Q: The target is a polymerase beta nucleotidyltransferase domain-containing protein from Sulfurovum, possibly just one domain of it: MKQTIQHIVRILESAKKQYEEEGIRIIGIFGSYARGTEDRYSDIDIAYIVDHTVFDQKFKGGFAKLLRLEEIKSELQQYLHRKVDLVPFNGGNDRLVQRMKQEMVYV

The starting binder is a nanobody: EVQLVESGGGLVQPGGSLRLSCTASGMIYNINSMGWYRQAPGNQRELAATILNNGLTFYADSVKGRFTISRDKNTVYLQMNSLKPEDTAVYYCHLRQLIGPFKLSDYWGQGTQVTVSS

Predicted complex (target, then binder):
Amino acid sequence: MKQTIQHIVRILESAKKQYEEEGIRIIGIFGSYARGTEDRYSDIDIAYIVDHTVFDQKFKGGFAKLLRLEEIKSELQQYLHRKVDLVPFNGGNDRLVQRMKQEMVYV
Amino acid sequence: EVQLVESGGGLVQPGGSLRLSCTASGMIYNINSMGWYRQAPGNQRELAATILNNGLTFYADSVKGRFTISRDKNTVYLQMNSLKPEDTAVYYCHLRQLIGPFKLSDYWGQGTQVTVSS
């Protein structure tokens, strides 16, 4: 595993407890960083799952949820020093989900 | 500790404008967001506008197009145009910062009254 991806994994592991307490479970990294084909403009593609029983209780309404997801993206970008794309896992496109599973670096 | 000092509230006629400002001082490490929440009597405190560290802005639907949030270092501004009686509320400055790896702390101002009345 590349040192770059190992570093990203360590940072994501440090975030998991806080986000899980809020109802967001980080699953892993996919895309160019997981394949080792990233360049200096590549976003880090991060997959997550929502625990709606926790997340919906803490964040009432669509704007509160959207704001929190954007805050999480910003927090991750601060420590990763790269743009982050947060993608819900199991989002209803079977080809996309299978591609993500095949290349996923699980956290 | 962090102190938030608000200014710019007051009484204004419908259609008027006000500019709120809020300056943060004290133990400022890594601001994640600054913004404005408001609370009318008998209601819960609600988001009016916020600006993230990356420059993205969020507005409640009720103020979109009329309010503009901006930030300069530790100071956040809310330009409120085309004010309506429904905008009458106490406006609270809010700051959220990272105080450790993925650890957040929230800070609130004392509030400034905005009254929109004929």
């Amino acid at each position: 595993m590349k040192q770059t991806i190992q570093h990203i994994v360590r940072i994501l592991e440090s975030a998991k407890k806080q986000y899980e307490e809020e109802g967001i479970r980080i699953i892993g990294i996919f895309g160019s960083y997981a394949r080792g084909t990233e360049d200096r403009y590549s976003d880090i593609d991060i997959a997550y799952i929502v625990d709606h029983t926790v997340f919906d209780q803490k964040f009432k309404g669509g704007f509160a949820k959207l704001l929190r997801l954007e805050e999480i993206k910003s927090e991750l970008q601060q420590y990763l020093h790269r743009k982050v794309d947060l993608v819900p896992f199991n989002g209803g496109n079977d080809r996309l989900v299978q591609r993500m599973k095949q290349e996923m670096v699980y956290v | 500790e962090v102190q938030l000092v608000e200014s710019g509230g007051g009484l204004v006629q419908p259609g008027g404008s006000l500019r709120l400002s809020c300056t943060a001082s004290g133990m400022i490490y890594n601001i994640n967001s600054m913004g404005w929440y408001r609370q009318a009597p008998g209601n819960q405190r609600e988001l009016a506008a916020t600006i993230l560290n990356n420059g993205l802005t969020f507005y409640a639907d009720s103020v979109k197009g009329r309010f503009t949030i901006s930030r300069d270092k530790n100071t956040v501004y809310l330009q409120m145009n085309s004010l309506k009686p429904e905008d009458t509320a106490v406006y609270y400055c809010h700051l959220r910062q990272l105080i450790g790896p993925f650890k957040l702390s929230d800070y609130w101002g004392q509030g400034t009254q905005v009254t929109v009345s004929s």

How does it sit?

A: All structures and effects here are predictions, with no measurements behind them. Residues are numbered sequentially along each chain, not by an antibody scheme. The binder lies against target helices. Its CDR1 hydrogen-bonds to the target's Glu75 and Gln78, CDR2 covers Leu67, Glu70 and Glu71, and CDR3 reaches from Glu71 to a largely hydrophobic patch around Tyr79.

Q: Does phenylalanine in place of the binder's Leu98 bring stronger binding than the starting design?

A: No, predicted binding weakens greatly. Leu98, in CDR3, rests against the target's Glu75 and Tyr79. The mutant has no reliable pose, so perhaps the larger ring does not fit in these surroundings.

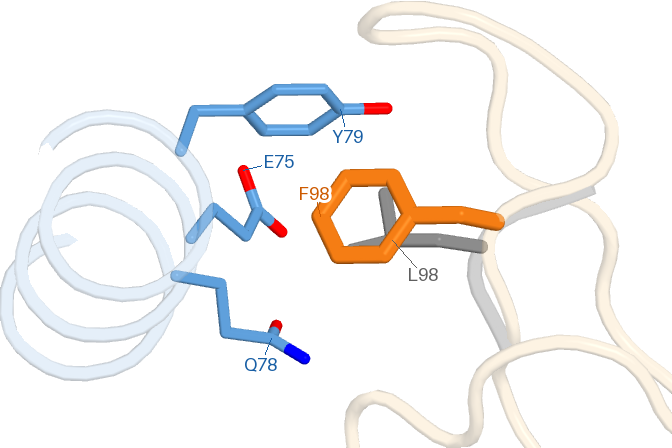
Phenylalanine in place of Leu98 near the target's Glu75, Gln78 and Tyr79, with the old side chain gray, the new orange and target residues blue. Dashes in these pictures mark polar contacts in a single prediction; the text counts only contacts that most of the models share.

Q: What is isoleucine in place of Phe102 likely to do to binding?

A: It is predicted to diminish it sharply. This CDR3 ring nestles among the target's Ile11, Ser14, Ala15, Tyr19, Leu76 and Tyr79. Isoleucine leaves the pose uncertain; though hydrophobic, it probably cannot fill that space as a flat ring does.

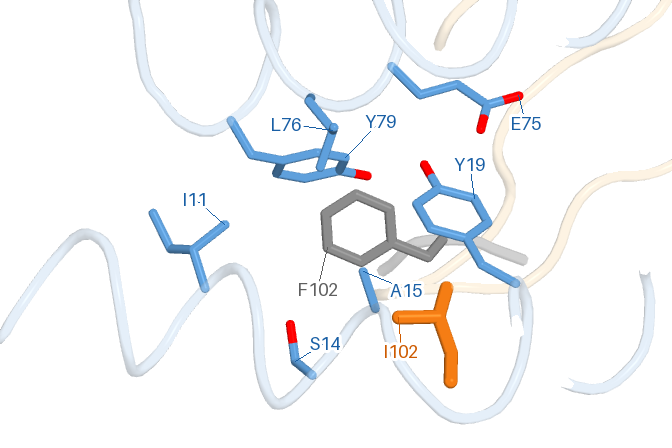
Isoleucine in place of Phe102, overlaid on the earlier pose, near the target's Ile11, Tyr19 and Tyr79.

Q: Does proline in place of Leu52 loosen the binder's hold?

A: Yes, the predicted hold is reduced. Leu52, in CDR2, lies against the target's Glu70 and Glu71. No dependable pose emerges with proline, which is shorter and may distort the loop.

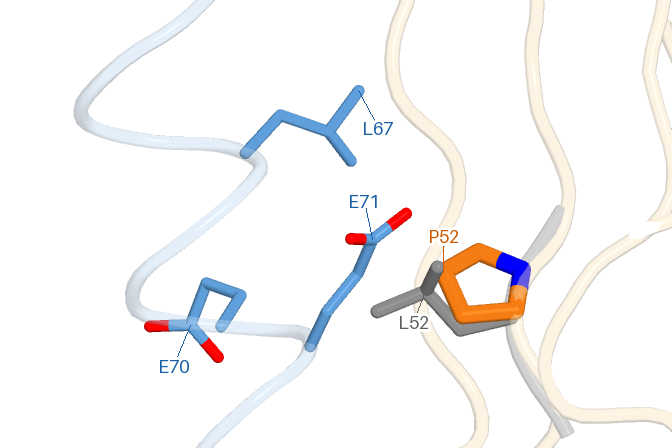
Proline in place of Leu52, overlaid on the earlier pose, near the target's Leu67, Glu70 and Glu71.

Q: Does a mutant with serine in place of both Asn30 and Thr50, and tyrosine in place of Phe102, count as affinity-enhancing, affinity-reducing or neutral?

A: Strongly affinity-reducing, by prediction. Asn30 in CDR1 hydrogen-bonds to the target's Gln78, Thr50 in CDR2 touches its Leu67, and Phe102 fills the hydrophobic patch. The pose becomes uncertain, and no single mutation can be blamed.

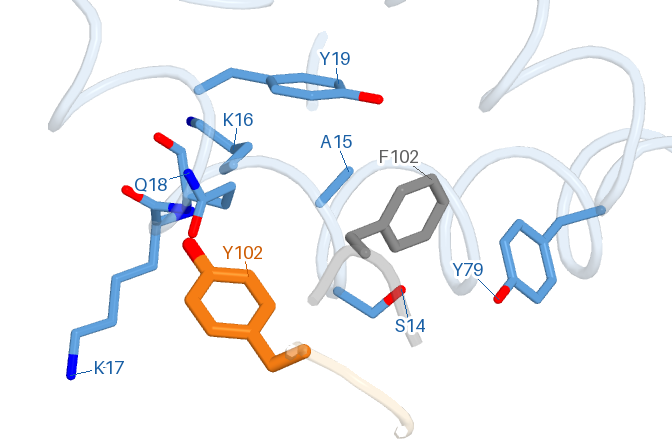
Tyrosine in place of Phe102, overlaid on the earlier pose, near the target's Ala15, Tyr19 and Tyr79.

Q: True or false: aspartate in place of Arg96, glutamate in place of Phe102 and isoleucine in place of Leu104 would together outperform the best design so far.

A: False, they are expected to do far worse. In CDR3, Arg96 forms a salt bridge with the target's Glu71, and Leu104 leans on its Glu75. The mutant finds no clear pose. Putting acids beside Glu71 and in the hydrophobic patch could each be costly.

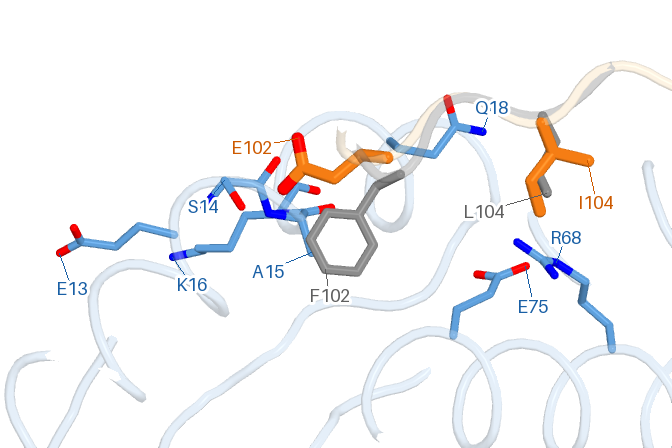
Glutamate in place of Phe102 and isoleucine in place of Leu104, overlaid on the earlier pose, near the target's Ala15, Arg68 and Glu75.

Q: Is my colleague right that tyrosine in place of Asn53 gives poorer binding?

A: Yes, much poorer in the predictions. Asn53, in CDR2, only grazes the target's Ser74 and Gln78, and the mutant has no trustworthy pose. Such light contacts do not explain the loss, though bulk may matter.

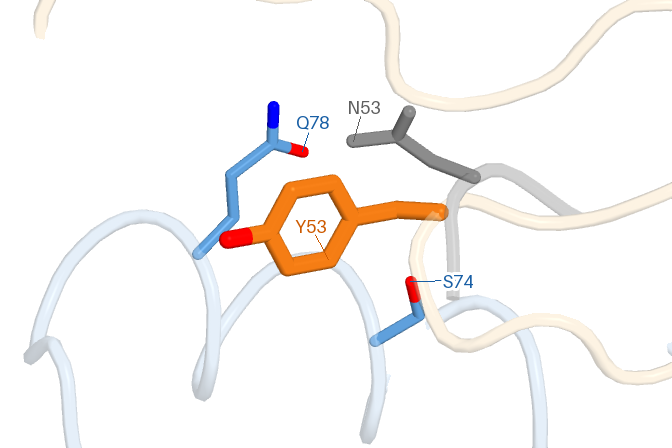
Tyrosine in place of Asn53, near the target's Ser74 and Gln78.

Q: Does tyrosine in place of Arg96 strengthen binding?

A: No, modelled binding is far weaker, with no settled pose. Tyrosine removes a positive charge near the target's Arg68, but also the salt bridge to its Glu71. The bridge apparently matters more than the repulsion.

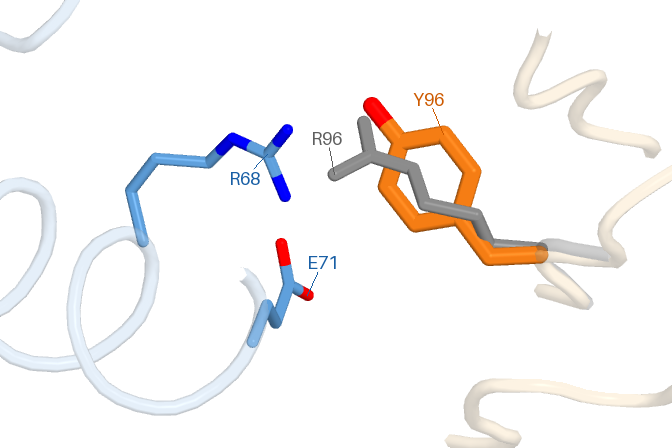
Tyrosine in place of Arg96, overlaid on the earlier pose, near the target's Arg68 and Glu71.

Q: What are serine in place of Asn30, tyrosine in place of Phe58 and isoleucine in place of Leu104 likely to do together?

A: They are expected to diminish binding greatly. Phe58, in CDR2, covers the target's Leu67 and Glu70, while the others meet its Gln78 and Glu75. The changes look mild, but the pose turns unreliable and their effects cannot be separated.

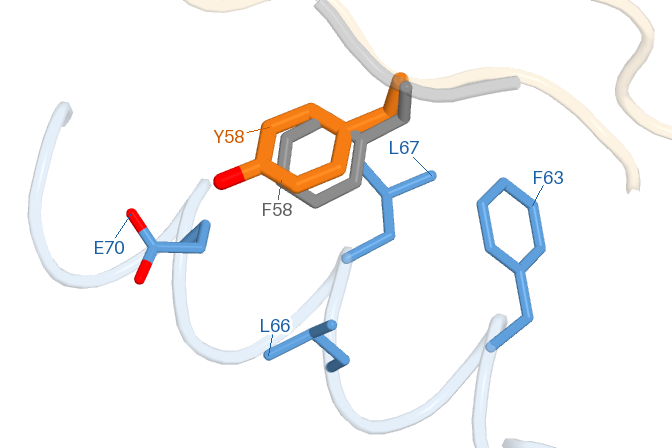
Tyrosine in place of Phe58, near the target's Phe63, Leu66, Leu67 and Glu70.

Q: Does isoleucine in place of Leu56 reduce the hold?

A: No, the predicted hold is about the same. Leu56, in CDR2, brushes the target's Glu70. Isoleucine sits more snugly against it without evident benefit, so the starting design stays the best so far.

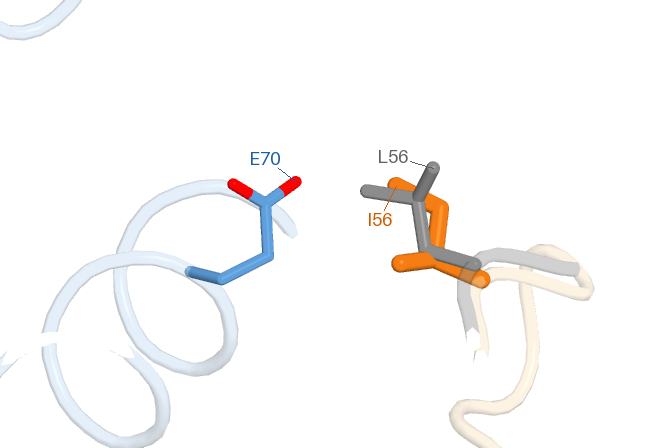
Isoleucine in place of Leu56, beside the target's Glu70.

Q: How would you classify leucine in place of Phe58, tyrosine in place of Arg96 and isoleucine in place of Phe102, combined?

A: As strongly affinity-reducing in the predictions, with no convincing pose. The rings over the target's Leu67 and hydrophobic patch go, as does the bridge to its Glu71. The mutations at 96 and 102 each do badly alone, so this says little about position 58.

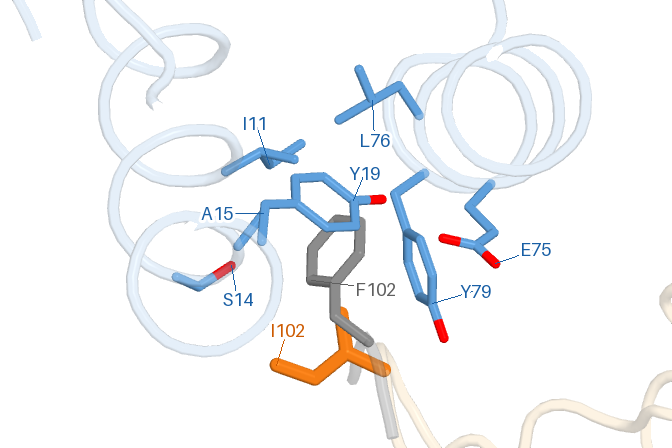
Isoleucine in place of Phe102, overlaid on the earlier pose, near the target's Ala15, Leu76 and Tyr79.

Q: True or false: arginine in place of Ser33 would outperform the best design so far.

A: True, by a large predicted margin. Ser33, in CDR1, hardly reaches the target's Glu71. Arginine forms a salt bridge with it and lies along both Glu71 and Leu67, which seems to outweigh the binder's Leu104 easing off Glu75. This mutant becomes the best design so far, and the next mutations build on it.

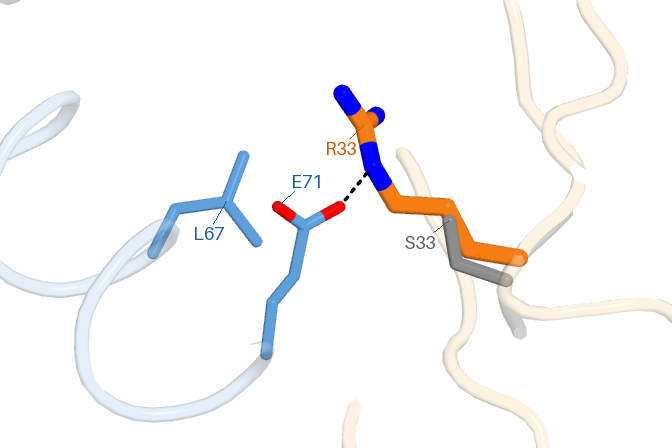
Arginine in place of Ser33, near the target's Leu67 and Glu71.

Q: My colleague thinks histidine in place of Leu52 binds more poorly. Is that true?

A: Yes, it is predicted to bind far more poorly, and its pose is unclear. Leucine's fit against the target's Glu70 and Glu71 may be something neither a polar ring nor proline can reproduce.

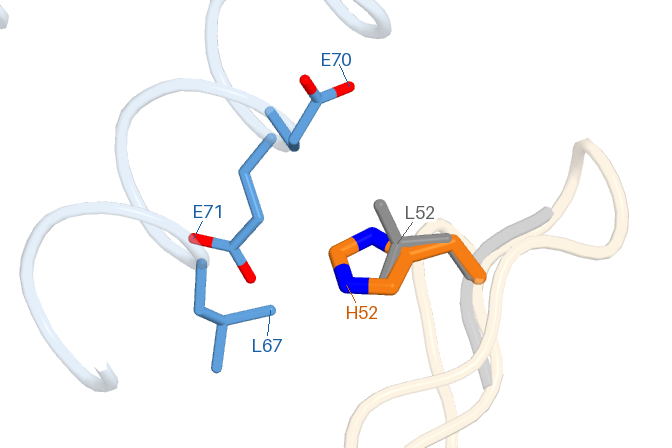
Histidine in place of Leu52, overlaid on the earlier pose, near the target's Leu67, Glu70 and Glu71.

Q: Does phenylalanine in place of Arg33 bring stronger binding?

A: No, computed binding falls steeply, and no firm pose remains. A ring might cover the target's Leu67 but cannot form the salt bridge to Glu71, suggesting that size alone is not enough here.

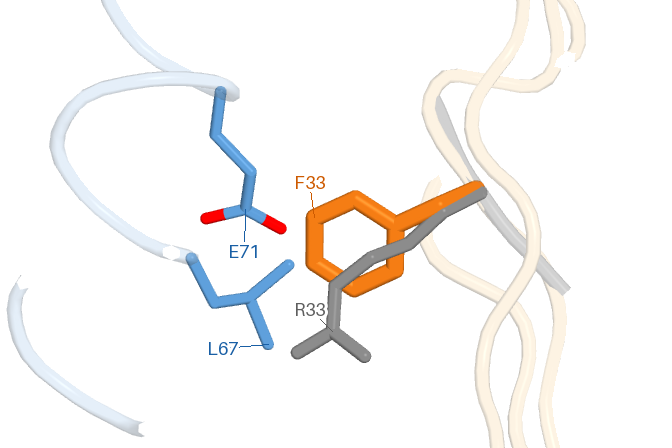
Phenylalanine in place of Arg33, overlaid on the earlier pose, near the target's Leu67 and Glu71.

Q: What is the likely effect of alanine in place of Leu56, phenylalanine in place of Leu98 and glycine in place of Ile99?

A: Binding is predicted to be much weaker. Position 56 draws back from the target's Glu70, though the binder's Asn54 gains a hydrogen bond there. Position 98 shifts from the target's Tyr79 to Gln78. Position 99 has no steady contact either way, but glycine may make CDR3 too flexible.

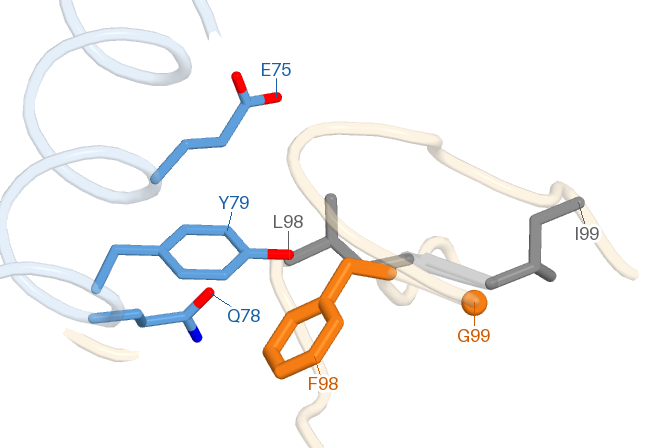
Phenylalanine in place of Leu98 and glycine in place of Ile99, near the target's Glu75, Gln78 and Tyr79.

Q: Does phenylalanine in place of Leu104 weaken the hold?

A: Yes, the predicted hold is greatly reduced. Leu104 now only skims the target's Arg68 and Glu75, yet the ring leaves the pose in doubt. The contacts do not explain why.

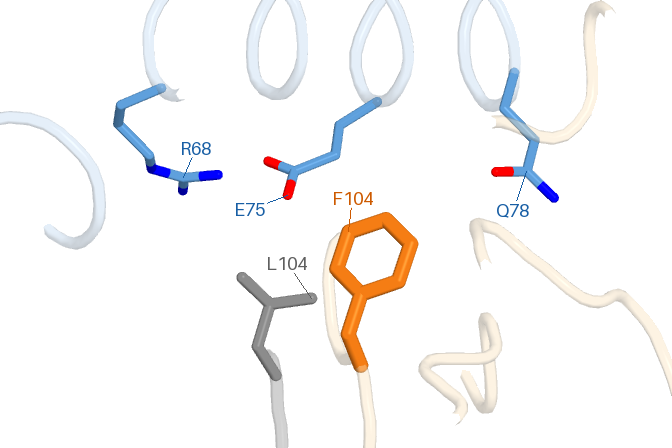
Phenylalanine in place of Leu104, near the target's Arg68, Glu75 and Gln78.

Q: Is the combination of tyrosine in place of Arg33, leucine in place of Phe58 and serine in place of Phe102 enhancing, reducing or neutral?

A: It is expected to reduce affinity heavily, and yields no secure pose. It gives up a salt bridge to the target's Glu71, the ring over its Phe63, Leu66, Leu67 and Glu70, and the ring in the hydrophobic patch. Any of these could contribute.

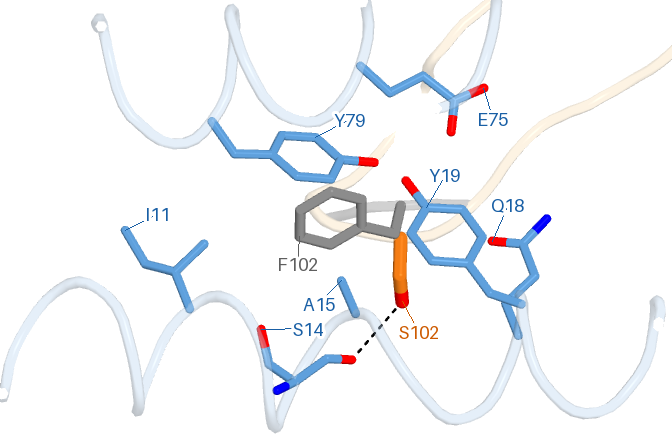
Serine in place of Phe102, near the target's Ile11, Tyr19 and Tyr79.

Q: True or false: leucine in place of Pro101 would beat the best design so far.

A: False, the two roughly tie in the predictions. Pro101, in CDR3, just reaches the target's Tyr79. Leucine settles against Ser14 and Tyr79, and the backbone of the binder's Phe102 gains a hydrogen bond to Tyr79. The added contact brings no clear gain, so proline stays.

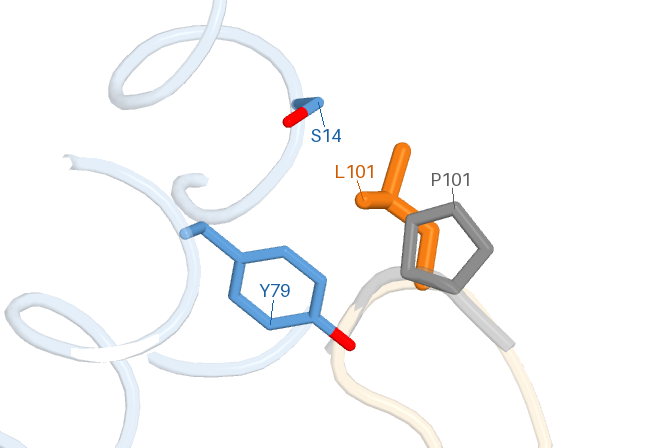
Leucine in place of Pro101, near the target's Ser14 and Tyr79.

Q: Is my colleague right to expect poorer binding with serine in place of Asn32, alanine in place of Leu56 and phenylalanine in place of Leu98?

A: No, predicted binding is far stronger, making this the best design so far. Position 32, in CDR1, gives up its hydrogen bond to the target's Glu75, while Ala56 still meets Glu70. Where Leu98 rested on the target's Tyr79, Phe98 spans Glu75, Gln78 and Tyr79. The binder's Ile31 backbone and Asn53 now engage Gln78, and its Leu52 reaches Ser74, though Arg33 keeps only its salt bridge.

Phe98 does badly in both earlier mutants, which retain Asn32, so the smaller serine may make room for it. No mutant isolates that effect.

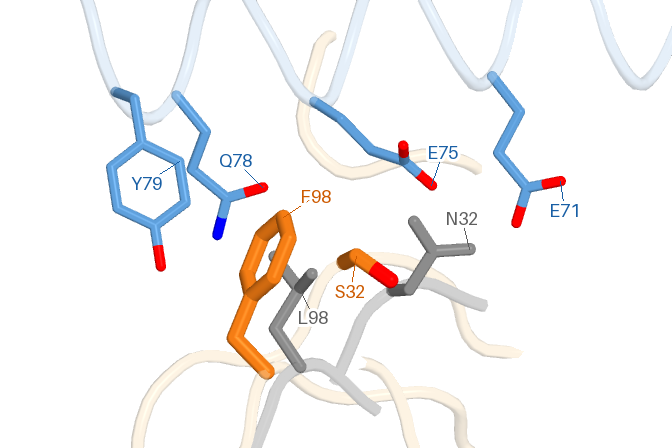
Phenylalanine in place of Leu98 and serine in place of Asn32, near the target's Glu71, Glu75, Gln78 and Tyr79.

Q: Do tryptophan in place of Thr50, leucine in place of Phe98 and valine in place of Phe102 bring stronger binding?

A: No, predicted binding drops sharply, with no reliable pose. Tryptophan may crowd the target's Leu67, while both rings around its Tyr79 are lost. Their separate costs are unknown.

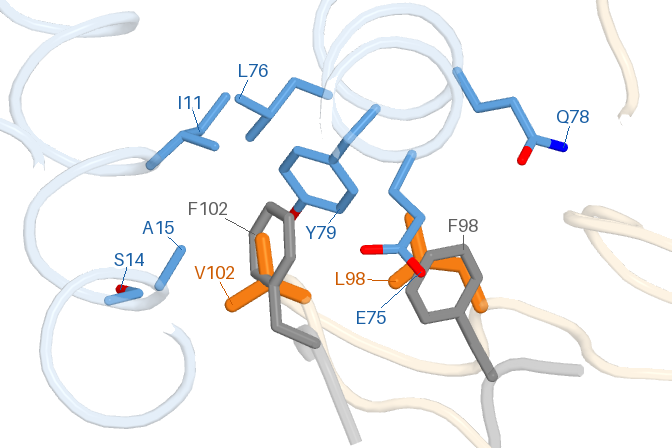
Valine in place of Phe102 and leucine in place of Phe98, near the target's Glu75, Leu76 and Tyr79.

Q: Which design is best overall?

A: The one carrying Ser32, Arg33, Ala56 and Phe98. It has a confidently modelled interface and is predicted to bind far better than the start: EVQLVESGGGLVQPGGSLRLSCTASGMIYNISRMGWYRQAPGNQRELAATILNNGATFYADSVKGRFTISRDKNTVYLQMNSLKPEDTAVYYCHLRQFIGPFKLSDYWGQGTQVTVSS

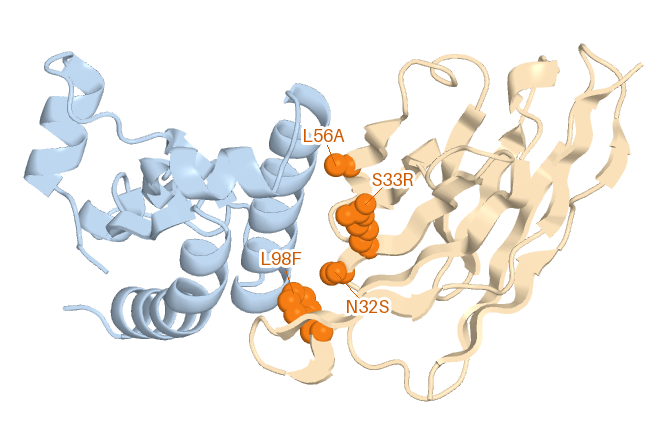
The final complex, with the target pale blue, the binder pale orange and side chains that differ from the start as orange spheres.

Q: What does this target want from a binder?

A: The predictions favor positive charge at the target's Glu71, supplied by the binder's Arg33 and Arg96, and phenylalanine at binder position 102 in the patch lined by the target's Ile11, Ala15, Tyr19, Leu76 and Tyr79. They favor leucine at 52 against the target's Glu70 and Glu71, and phenylalanine at 98, though only in the company of Ser32 and Ala56. The binder's Asn30, Thr50 and Phe58 make contacts that seem worth keeping, but are never changed alone.

The predictions argue against aromatic rings at binder positions 33, 53, 96 and 104, proline or histidine at 52, and giving up Phe102. Positions 56 and 101 tolerate some change, but extra contact there is not by itself expected to strengthen binding.